Biochemist: The target is a NIPSNAP protein, with this sequence: MLHLMYLYKPTLRARRDLTAFWQWVSDRDKWFYGRLSMAQNKRWYIRTVGEDDYCLEHYVSFADSEALGEYCKSVVELCEGPEWSNRYIEQQDWWDIMDYRLLTDAPLPVN

The starting nanobody, numbered straight along its chain, is: QVQLQESGGGLVQPGGSLRLSCAASGTTFRPLFMGWYRQAPGKERELVASILNDSITFYAESVEGRFTISRDNVKNTLYLQMNSLKPEDTAMYYCRDFQSNSWGQGTQVTVSS

Predicted starting complex, target first:
Amino acid sequence: MLHLMYLYKPTLRARRDLTAFWQWVSDRDKWFYGRLSMAQNKRWYIRTVGEDDYCLEHYVSFADSEALGEYCKSVVELCEGPEWSNRYIEQQDWWDIMDYRLLTDAPLPVN
Amino acid sequence: QVQLQESGGGLVQPGGSLRLSCAASGTTFRPLFMGWYRQAPGKERELVASILNDSITFYAESVEGRFTISRDNVKNTLYLQMNSLKPEDTAMYYCRDFQSNSWGQGTQVTVSS
Repeated sequence: MLHLMYLYKPTLRARRDLTAFWQWVSDRDKWFYGRLSMAQNKRWYIRTVGEDDYCLEHYVSFADSEALGEYCKSVVELCEGPEWSNRYIEQQDWWDIMDYRLLTDAPLPVN
Repeated sequence: QVQLQESGGGLVQPGGSLRLSCAASGTTFRPLFMGWYRQAPGKERELVASILNDSITFYAESVEGRFTISRDNVKNTLYLQMNSLKPEDTAMYYCRDFQSNSWGQGTQVTVSS
């Protein structure tokens, strides 16, 4: 499988009202992934410990490179759609996008 | 914040070639989704090509087979190789990081005899 990891840093506004922040994340997640059936095993993790640690790691998985290609095409189409500008402006109030990673399953060692 | 700077535009005859470059910088940020857009006078910006990381590519029908998007992850630079250029390819070309919605300032491509 292929995996995308998104790293987000919540803003001060988000950290001052975590209930509103996570409600916003949930609502955005439904919109963003609403037509992205190739996106599997969506997971959210919070980096803990220390004052620099309230960053979010978000993982999404794809069966193969074809599914990832369909995802990329669909995201570009979403970026051209009528909601993107408003959603982009809105997300700036809640988080900064810090990093991305593309990962694949490690091959099993020869034992 | 991602910062993007295009270069490589210019004047070229029909059938000619150009290679555009987009240098991406920012502290530790490495863009995953990038693309090239173009805007002809009096028209809206349109997507020309996009790439995930350095391997998964998509092209507008109008440029497929003529343009090639690629990326050097070591240099953090996005490229657009434009071959068999036509007058209708004349536009300001912009690179974009989709996730941060960052845009470059653009580089002009003019195709005329």

Every structure and outcome we discuss is a computational prediction, and none comes from an assay.

The first step is p.Leu32Arg, in the binder's CDR1. How would you characterise its impact on the bound state?

Structural biologist: The predicted bound state is essentially unaltered. The nanobody has no reliable placement on the target with either leucine or arginine here, so there are no contacts to compare. The starting design remains the parent, the best so far, on which the next change is made.

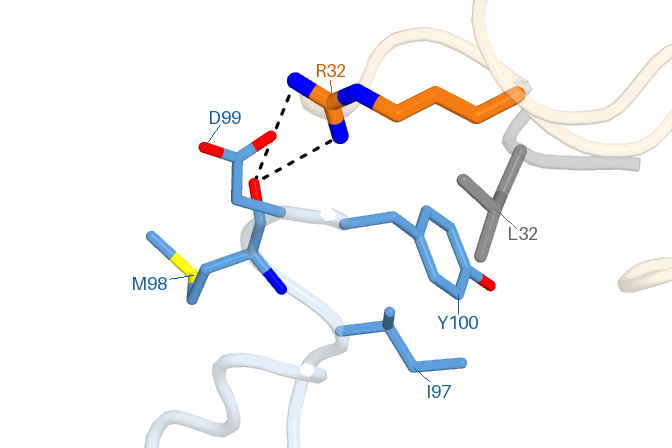
The p.Leu32Arg site, with the old binder laid onto the new pose, shows the old side chain in gray, the new one in orange and target Ile97, Met98, Asp99 and Tyr100 in blue. These views use one predicted model apiece and draw its polar contacts as dashes; the description keeps to bonds found in a majority of the models.

Biochemist: Where does p.Phe58Asn, in CDR2, land relative to the parent?

Structural biologist: Above it in the predictions, so it becomes the new parent. The nanobody now takes a credible pose, with its Asn58 against target Lys73. A small polar amide may suit that charged neighbour better than a phenyl ring does, though there is no trustworthy earlier pose to check this against.

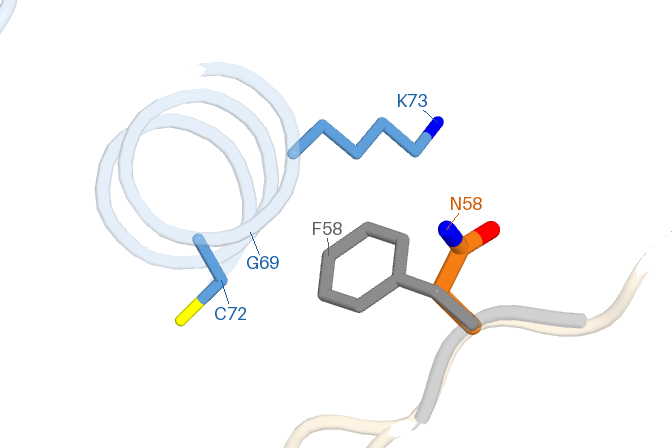
The p.Phe58Asn change is shown with target Gly69, Cys72 and Lys73.

Biochemist: Should the pairing of p.Leu32Trp in CDR1 and p.Ser100Trp in CDR3 be avoided?

Structural biologist: Not necessarily; it's predicted to be neutral, and the parent stays. Binder Trp32 keeps leucine's packing and backbone hydrogen bond with target Tyr100, but loses target Arg101. Binder Asp97 also loses its hydrogen bond to that tyrosine. Binder Trp100, like the serine, bonds to target Tyr88 through the backbone, so the extra bulk seems to buy nothing.

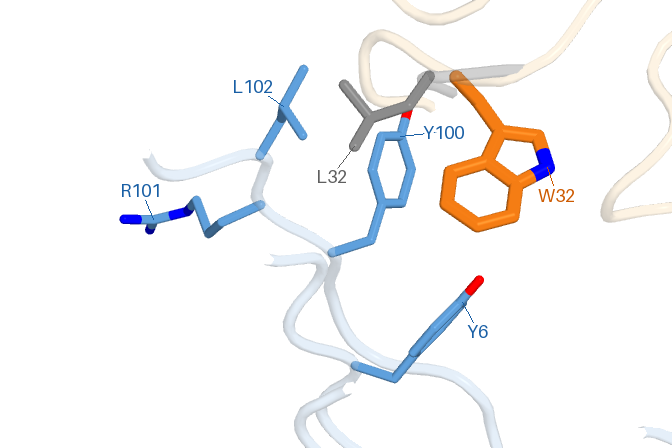
Target Tyr6, Tyr100, Arg101 and Leu102 are drawn around p.Leu32Trp.

Biochemist: Rate p.Leu32Phe together with p.Asn101Arg in CDR3: helps, hurts, or neutral?

Structural biologist: It hurts predicted binding. In the parent, binder Leu32 rests on target Tyr100 and Arg101, and binder Asn101 on target Tyr88. The variant cannot be placed with confidence, and either change could be responsible.

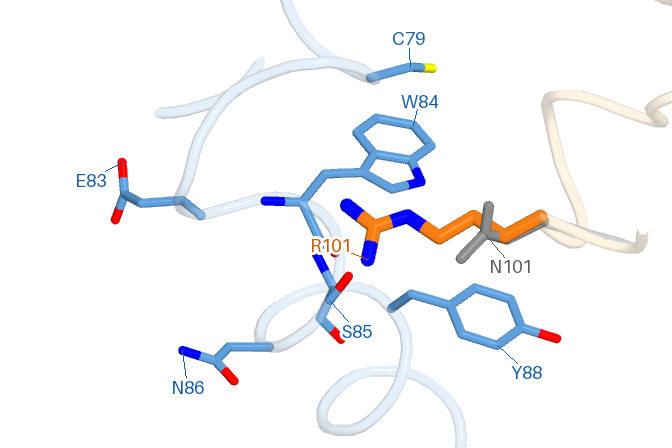
The p.Asn101Arg change is laid onto the parent's pose, near target Trp84, Ser85 and Tyr88.

Biochemist: What do p.Leu32Pro and p.Ser100Thr together do to the bound state?

Structural biologist: The modelled bound state is destabilised, and the pose becomes uncertain. Both binder positions make backbone hydrogen bonds in the parent, to target Tyr100 and Tyr88 respectively. Proline restricts the backbone and lacks an amide hydrogen, which might disturb CDR1, but the threonine cannot be ruled out.

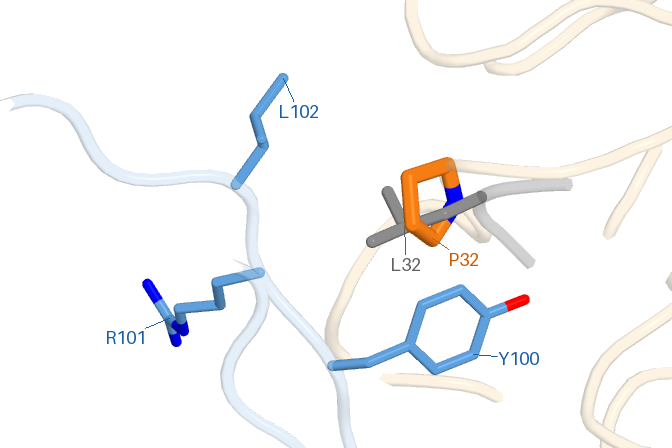
The p.Leu32Pro change appears beside target Tyr100, Arg101 and Leu102.

Biochemist: Where does p.Ser100Gly land on its own?

Structural biologist: On par with the parent in the predictions, so it isn't kept. The backbone hydrogen bond to target Tyr88 survives without a side chain. Elsewhere, binder Leu32 and Asp97 lose their hydrogen bonds to target Tyr100, and Leu32 leaves target Arg101, at no apparent net cost.

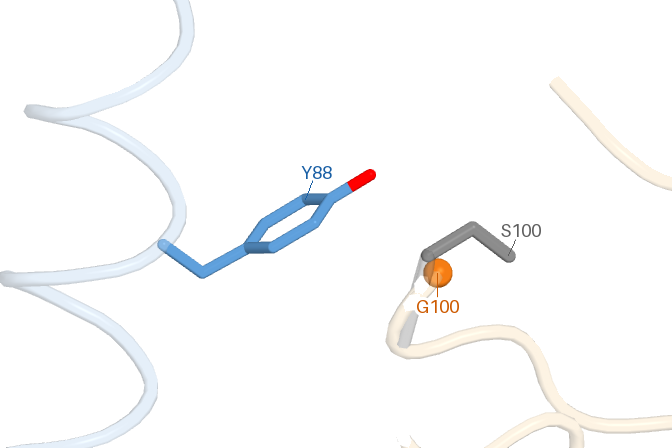
The p.Ser100Gly change is shown with target Tyr88.

Biochemist: Should p.Phe29Tyr, in CDR1, be avoided?

Structural biologist: Not necessarily; computed binding is about the same, and the parent stands. Binder Phe29 lies along a target strand, on Ile97, Met98, Asp99 and Tyr100, whereas tyrosine only grazes Ile97 and Met98. The contacts don't explain why that thinner packing is tolerated.

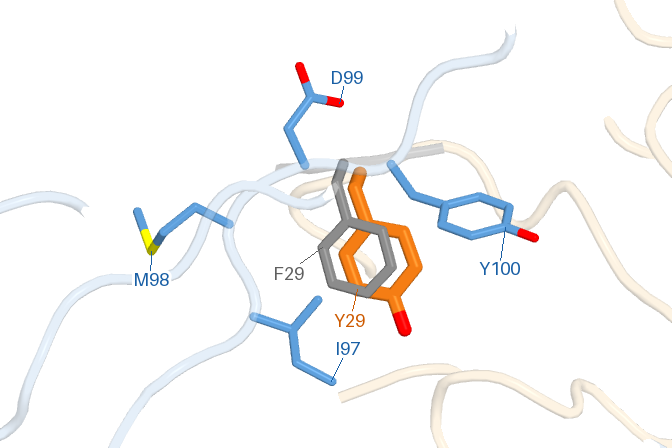
Target Ile97, Met98, Asp99 and Tyr100 accompany p.Phe29Tyr.

Biochemist: Does p.Asp97Asn, in CDR3, help, hurt or do neither?

Structural biologist: It's neutral in the predictions and isn't carried forward. Binder Asp97 hydrogen-bonds to target Tyr100, while the uncharged asparagine makes no lasting contact with the target. As in the earlier steps that lose it, this bond looks dispensable.

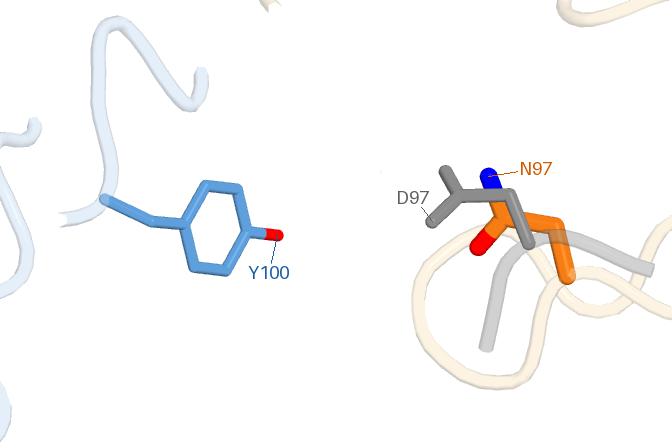
The p.Asp97Asn change is shown beside target Tyr100.

Biochemist: How would you characterise the impact of p.Arg96Pro with p.Phe98Leu, both in CDR3?

Structural biologist: The predicted bound state is strongly destabilised, with no dependable pose left. In the parent, binder Arg96 brushes target Cys79 and Trp84, and binder Phe98 sits on Val76 and Cys79 of a target helix. Proline could distort the base of the loop, and leucine could cover the helix less well, but this step can't separate the two.

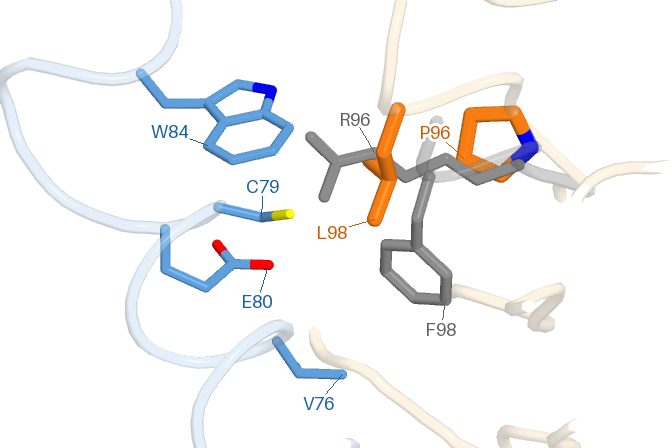
The p.Phe98Leu and p.Arg96Pro changes are laid onto the parent's pose, with target Val76, Cys79, Glu80 and Trp84.

Biochemist: Where does the CDR3 pair p.Gln99Leu and p.Ser100Gly land relative to the parent?

Structural biologist: Far above it in predicted binding, and both changes enter the new parent. Binder Leu99 packs against target Tyr100 as the glutamine does, and binder Gly100 keeps the backbone bond to target Tyr88. Binder Asn101 gains a hydrogen bond to target Trp84, while binder Leu32 and Asp97 lose the same contacts as with glycine alone.

Since glycine alone is neutral, the gain seems to need the leucine, by itself or in combination. A nonpolar side chain plausibly suits the tyrosine ring better than an amide does.

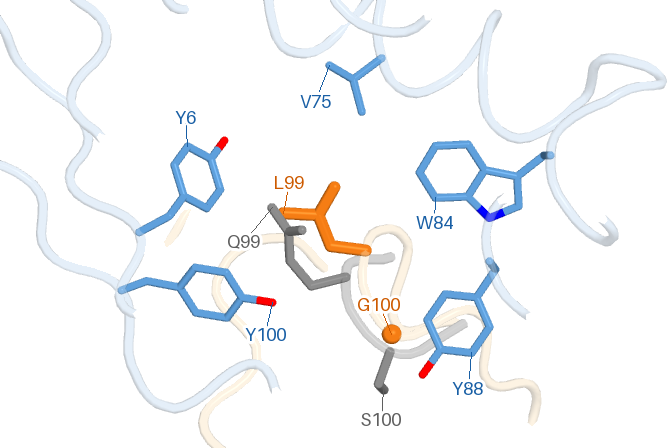
The p.Gln99Leu and p.Ser100Gly changes appear with target Tyr6, Val75, Trp84, Tyr88 and Tyr100.

Biochemist: Should p.Leu99Arg be avoided?

Structural biologist: Yes, predicted binding drops. The arginine still touches target Tyr100, adds packing on target Tyr6, and hydrogen-bonds to both Tyr6 and nearby Tyr8. However, it brings a positive charge close to target Arg28. Repulsion, along with the loss of a nonpolar side chain, may outweigh the new bonds.

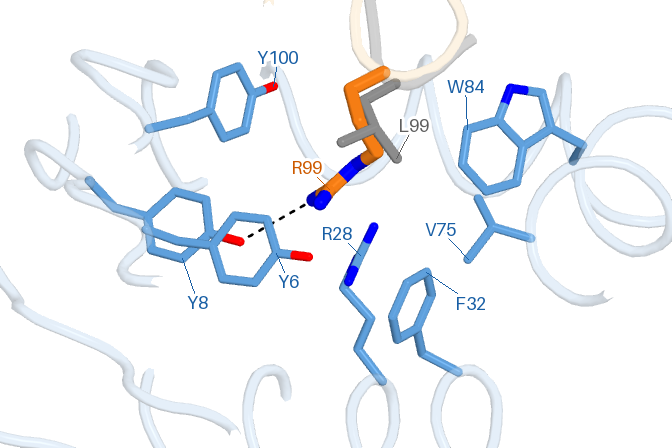
The view of p.Leu99Arg includes target Tyr6, Tyr8, Arg28 and Tyr100.

Biochemist: Rate p.Leu32Phe with p.Gly100Ser: helps, hurts, or neutral?

Structural biologist: It hurts badly in the predictions. Binder Phe32 keeps leucine's contacts with target Leu4 and Tyr100, and adds target Leu102 and a backbone bond to the tyrosine. Binder Ser100 still bonds to target Tyr88, but the bond from binder Asn101 to target Trp84 disappears. Glycine may permit a loop shape that supports that bond, although the phenylalanine could equally be at fault.

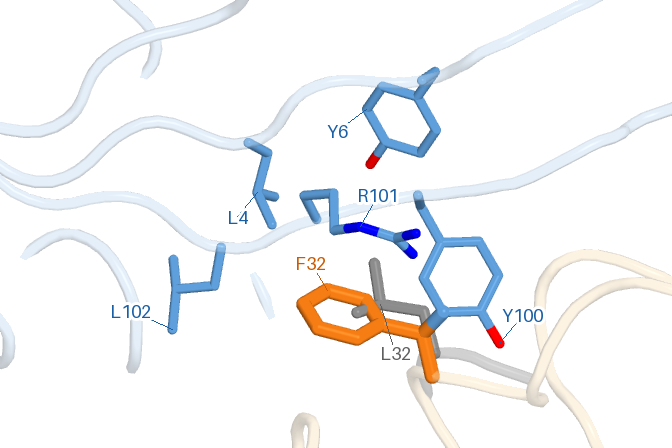
Target Leu4, Tyr6, Tyr100, Arg101 and Leu102 are drawn around p.Leu32Phe.

Biochemist: How do p.Asn58Tyr and p.Arg96Lys together affect the bound state?

Structural biologist: The computed bound state is greatly destabilised. In this parent, binder Asn58 leans on target Lys73, and binder Arg96 packs against target Cys79 and hydrogen-bonds to its backbone. Neither replacement holds a contact. Lysine keeps the charge, so arginine's reach and guanidinium group may be what matters, though the loss can't be assigned to one change.

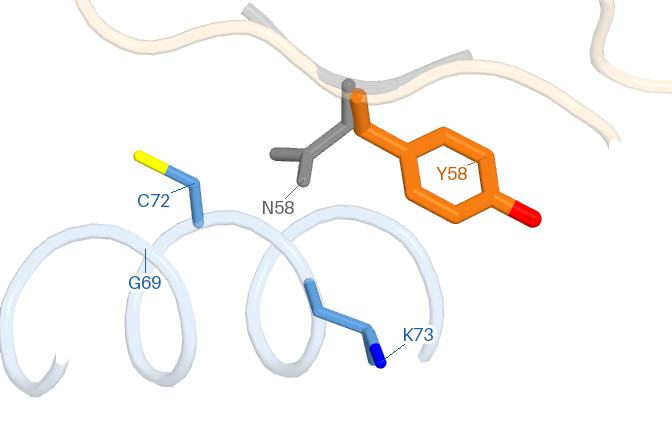
The p.Asn58Tyr change is shown with target Gly69, Cys72 and Lys73.

Biochemist: Where does p.Arg96Gly land by itself?

Structural biologist: Far below the parent, by prediction. The hold on target Cys79 goes and the nanobody shifts. Binder Phe33 leaves target Val75, and the binder's framework Tyr37 loses its hydrogen bond and packing with target Glu80. Binder Phe29 and Leu32 gain contacts along target Tyr100, Arg101 and Leu102, without making up the loss. I infer that the arginine anchors the nanobody against the helix.

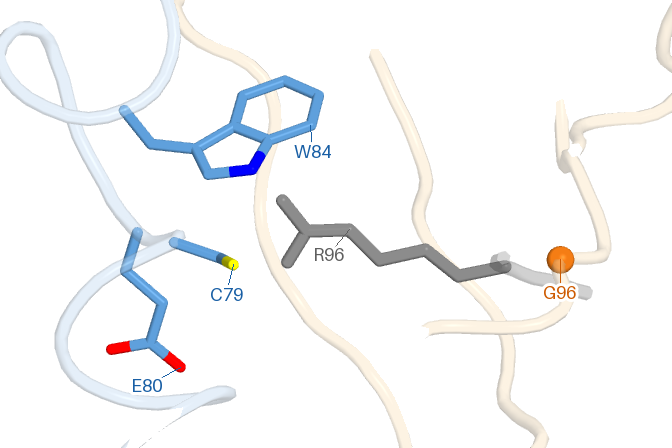
The p.Arg96Gly change appears with target Cys79, Glu80 and Trp84.

Biochemist: Is p.Leu99Ser one to avoid?

Structural biologist: Yes, binding is expected to drop. Serine keeps contact with target Tyr100 and adds a hydrogen bond to it, while binder Tyr37 stops packing against target Glu80. Both serine and arginine gain hydrogen bonds here yet trail leucine, which suggests that this site values nonpolar bulk more.

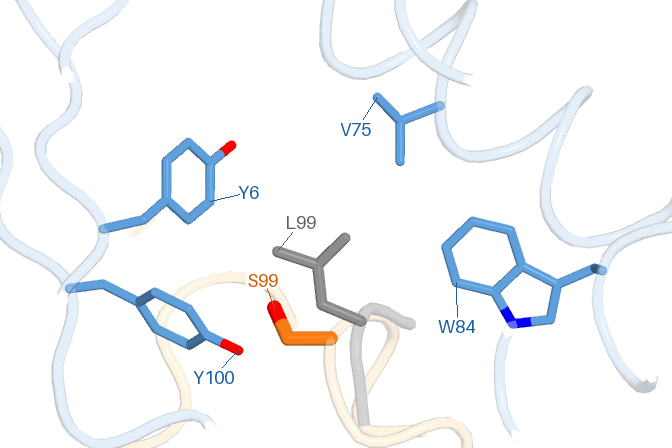
Target Tyr6, Val75, Trp84 and Tyr100 are drawn with p.Leu99Ser.

Biochemist: How do you rate p.Phe98Lys: helpful, harmful, or neutral?

Structural biologist: Very harmful to modelled binding, and no convincing pose remains. Binder Phe98 covers target Val76 and Cys79, and that nonpolar patch is probably a poor home for a flexible, charged lysine.

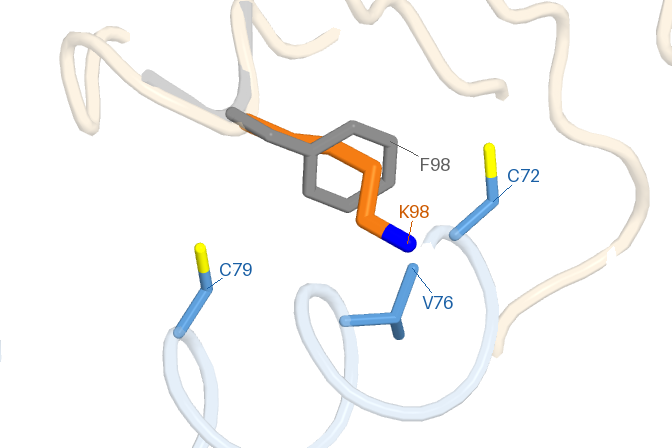
The p.Phe98Lys change is laid onto the parent's pose, beside target Cys72, Val76 and Cys79.

Biochemist: What is the impact of p.Asn58Ile with p.Arg96Pro on the bound state?

Structural biologist: It is severely destabilised in the predictions. The parent's contacts at these positions, with target Lys73 and Cys79, give way to an unresolved pose. Every variant lacking binder Arg96 fares far worse, so the proline is a likely cause, and the isoleucine's own effect is unknown.

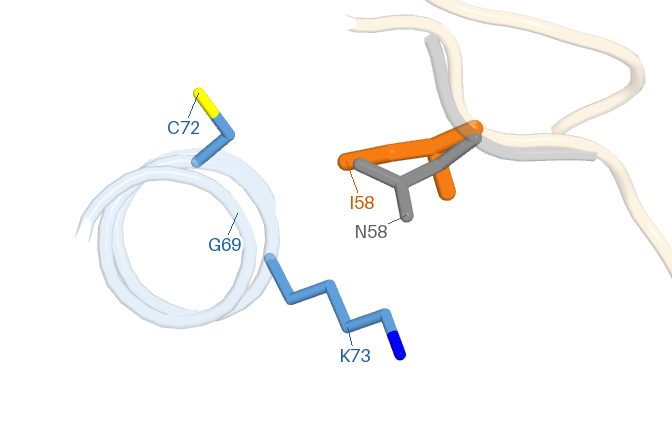
The p.Asn58Ile change is laid onto the parent's pose, with target Gly69, Cys72 and Lys73.

Biochemist: Where does p.Asn101Met land relative to the parent?

Structural biologist: Far below it in computed binding, with no clear placement on the target. Binder Asn101 hydrogen-bonds to target Trp84 and rests against target Tyr88. Methionine is longer and lacks the amide, so it probably can't reproduce that polar fit, even among aromatic neighbours.

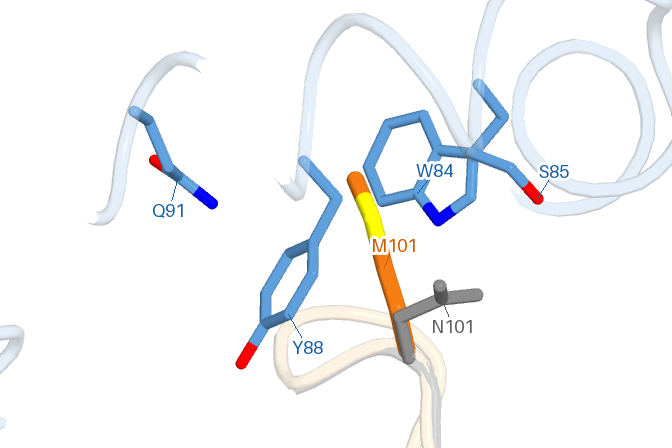
The p.Asn101Met change is shown with target Trp84, Ser85, Tyr88 and Gln91.

Biochemist: Should p.Phe33Ile, in CDR1, be avoided?

Structural biologist: No, it greatly boosts predicted binding and is kept. Binder Ile33 retains the ring's contacts with target Cys72 and Val75 but gives up Val76. Binder Leu32 now reaches target Tyr6, and binder Leu99 reaches target Phe32 and Val75, while binder Asn58 leaves target Lys73. The smaller, branched side chain may let both leucines settle closer to the target.

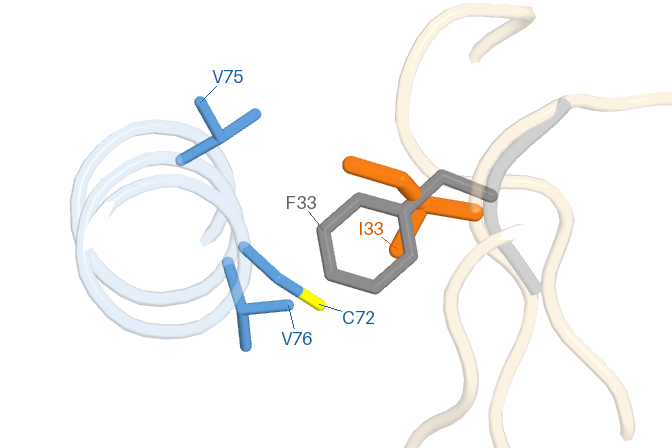
Target Cys72, Val75 and Val76 are drawn around p.Phe33Ile.

Biochemist: Which design is best overall?

Structural biologist: The one carrying p.Phe33Ile, p.Phe58Asn, p.Gln99Leu and p.Ser100Gly. It is predicted to bind far better than the starting design, with a confidently modelled interface.

Its sequence is: QVQLQESGGGLVQPGGSLRLSCAASGTTFRPLIMGWYRQAPGKERELVASILNDSITNYAESVEGRFTISRDNVKNTLYLQMNSLKPEDTAMYYCRDFLGNSWGQGTQVTVSS

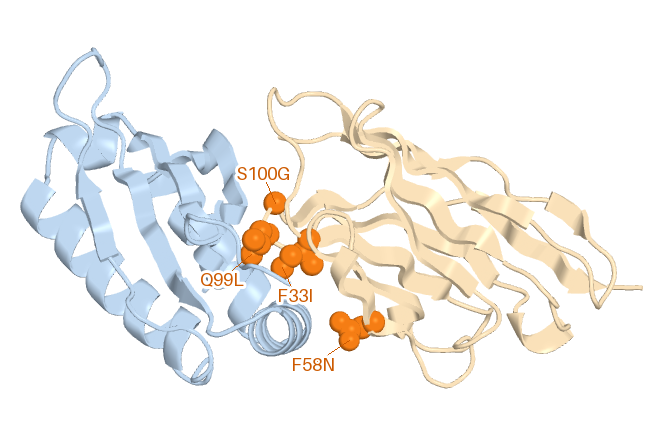
The whole final complex shows the target in pale blue and the binder in pale orange, with side chains that differ from the start as orange spheres.

Biochemist: What does this target want from a binder, then?

Structural biologist: The predictions favour nonpolar packing across both its strands and its helices. On the strands, binder Phe29 covers target Ile97 through Tyr100, and binder Leu32 meets target Leu4, Tyr6 and Tyr100. Along the helical face, binder Leu52 and Ile56 meet target Leu68, a compact binder Ile33 fits target Cys72 and Val75, and the ring of binder Phe98 covers target Val76 and Cys79. Binder Leu99 bridges the two surfaces.

They also favour well-placed polar groups: binder Arg96 bonding to the backbone of target Cys79, and binder Asn101 to target Trp84. Binder Gly100 bonds to target Tyr88 through its backbone, and binder Tyr37 bonds to target Glu80, though Tyr37, like Leu52 and Ile56, is never varied. Binder Asn58 helps a pose emerge but ends up without a steady contact.

The predictions argue against replacing binder Arg96, putting lysine at binder position 98, putting polar or charged residues at 99, or putting methionine at 101. Proline and phenylalanine at binder position 32 are suspect too, though they appear only in paired changes. In these models, an added hydrogen bond is no assurance of a gain, and a smaller side chain can win when its neighbours then pack better.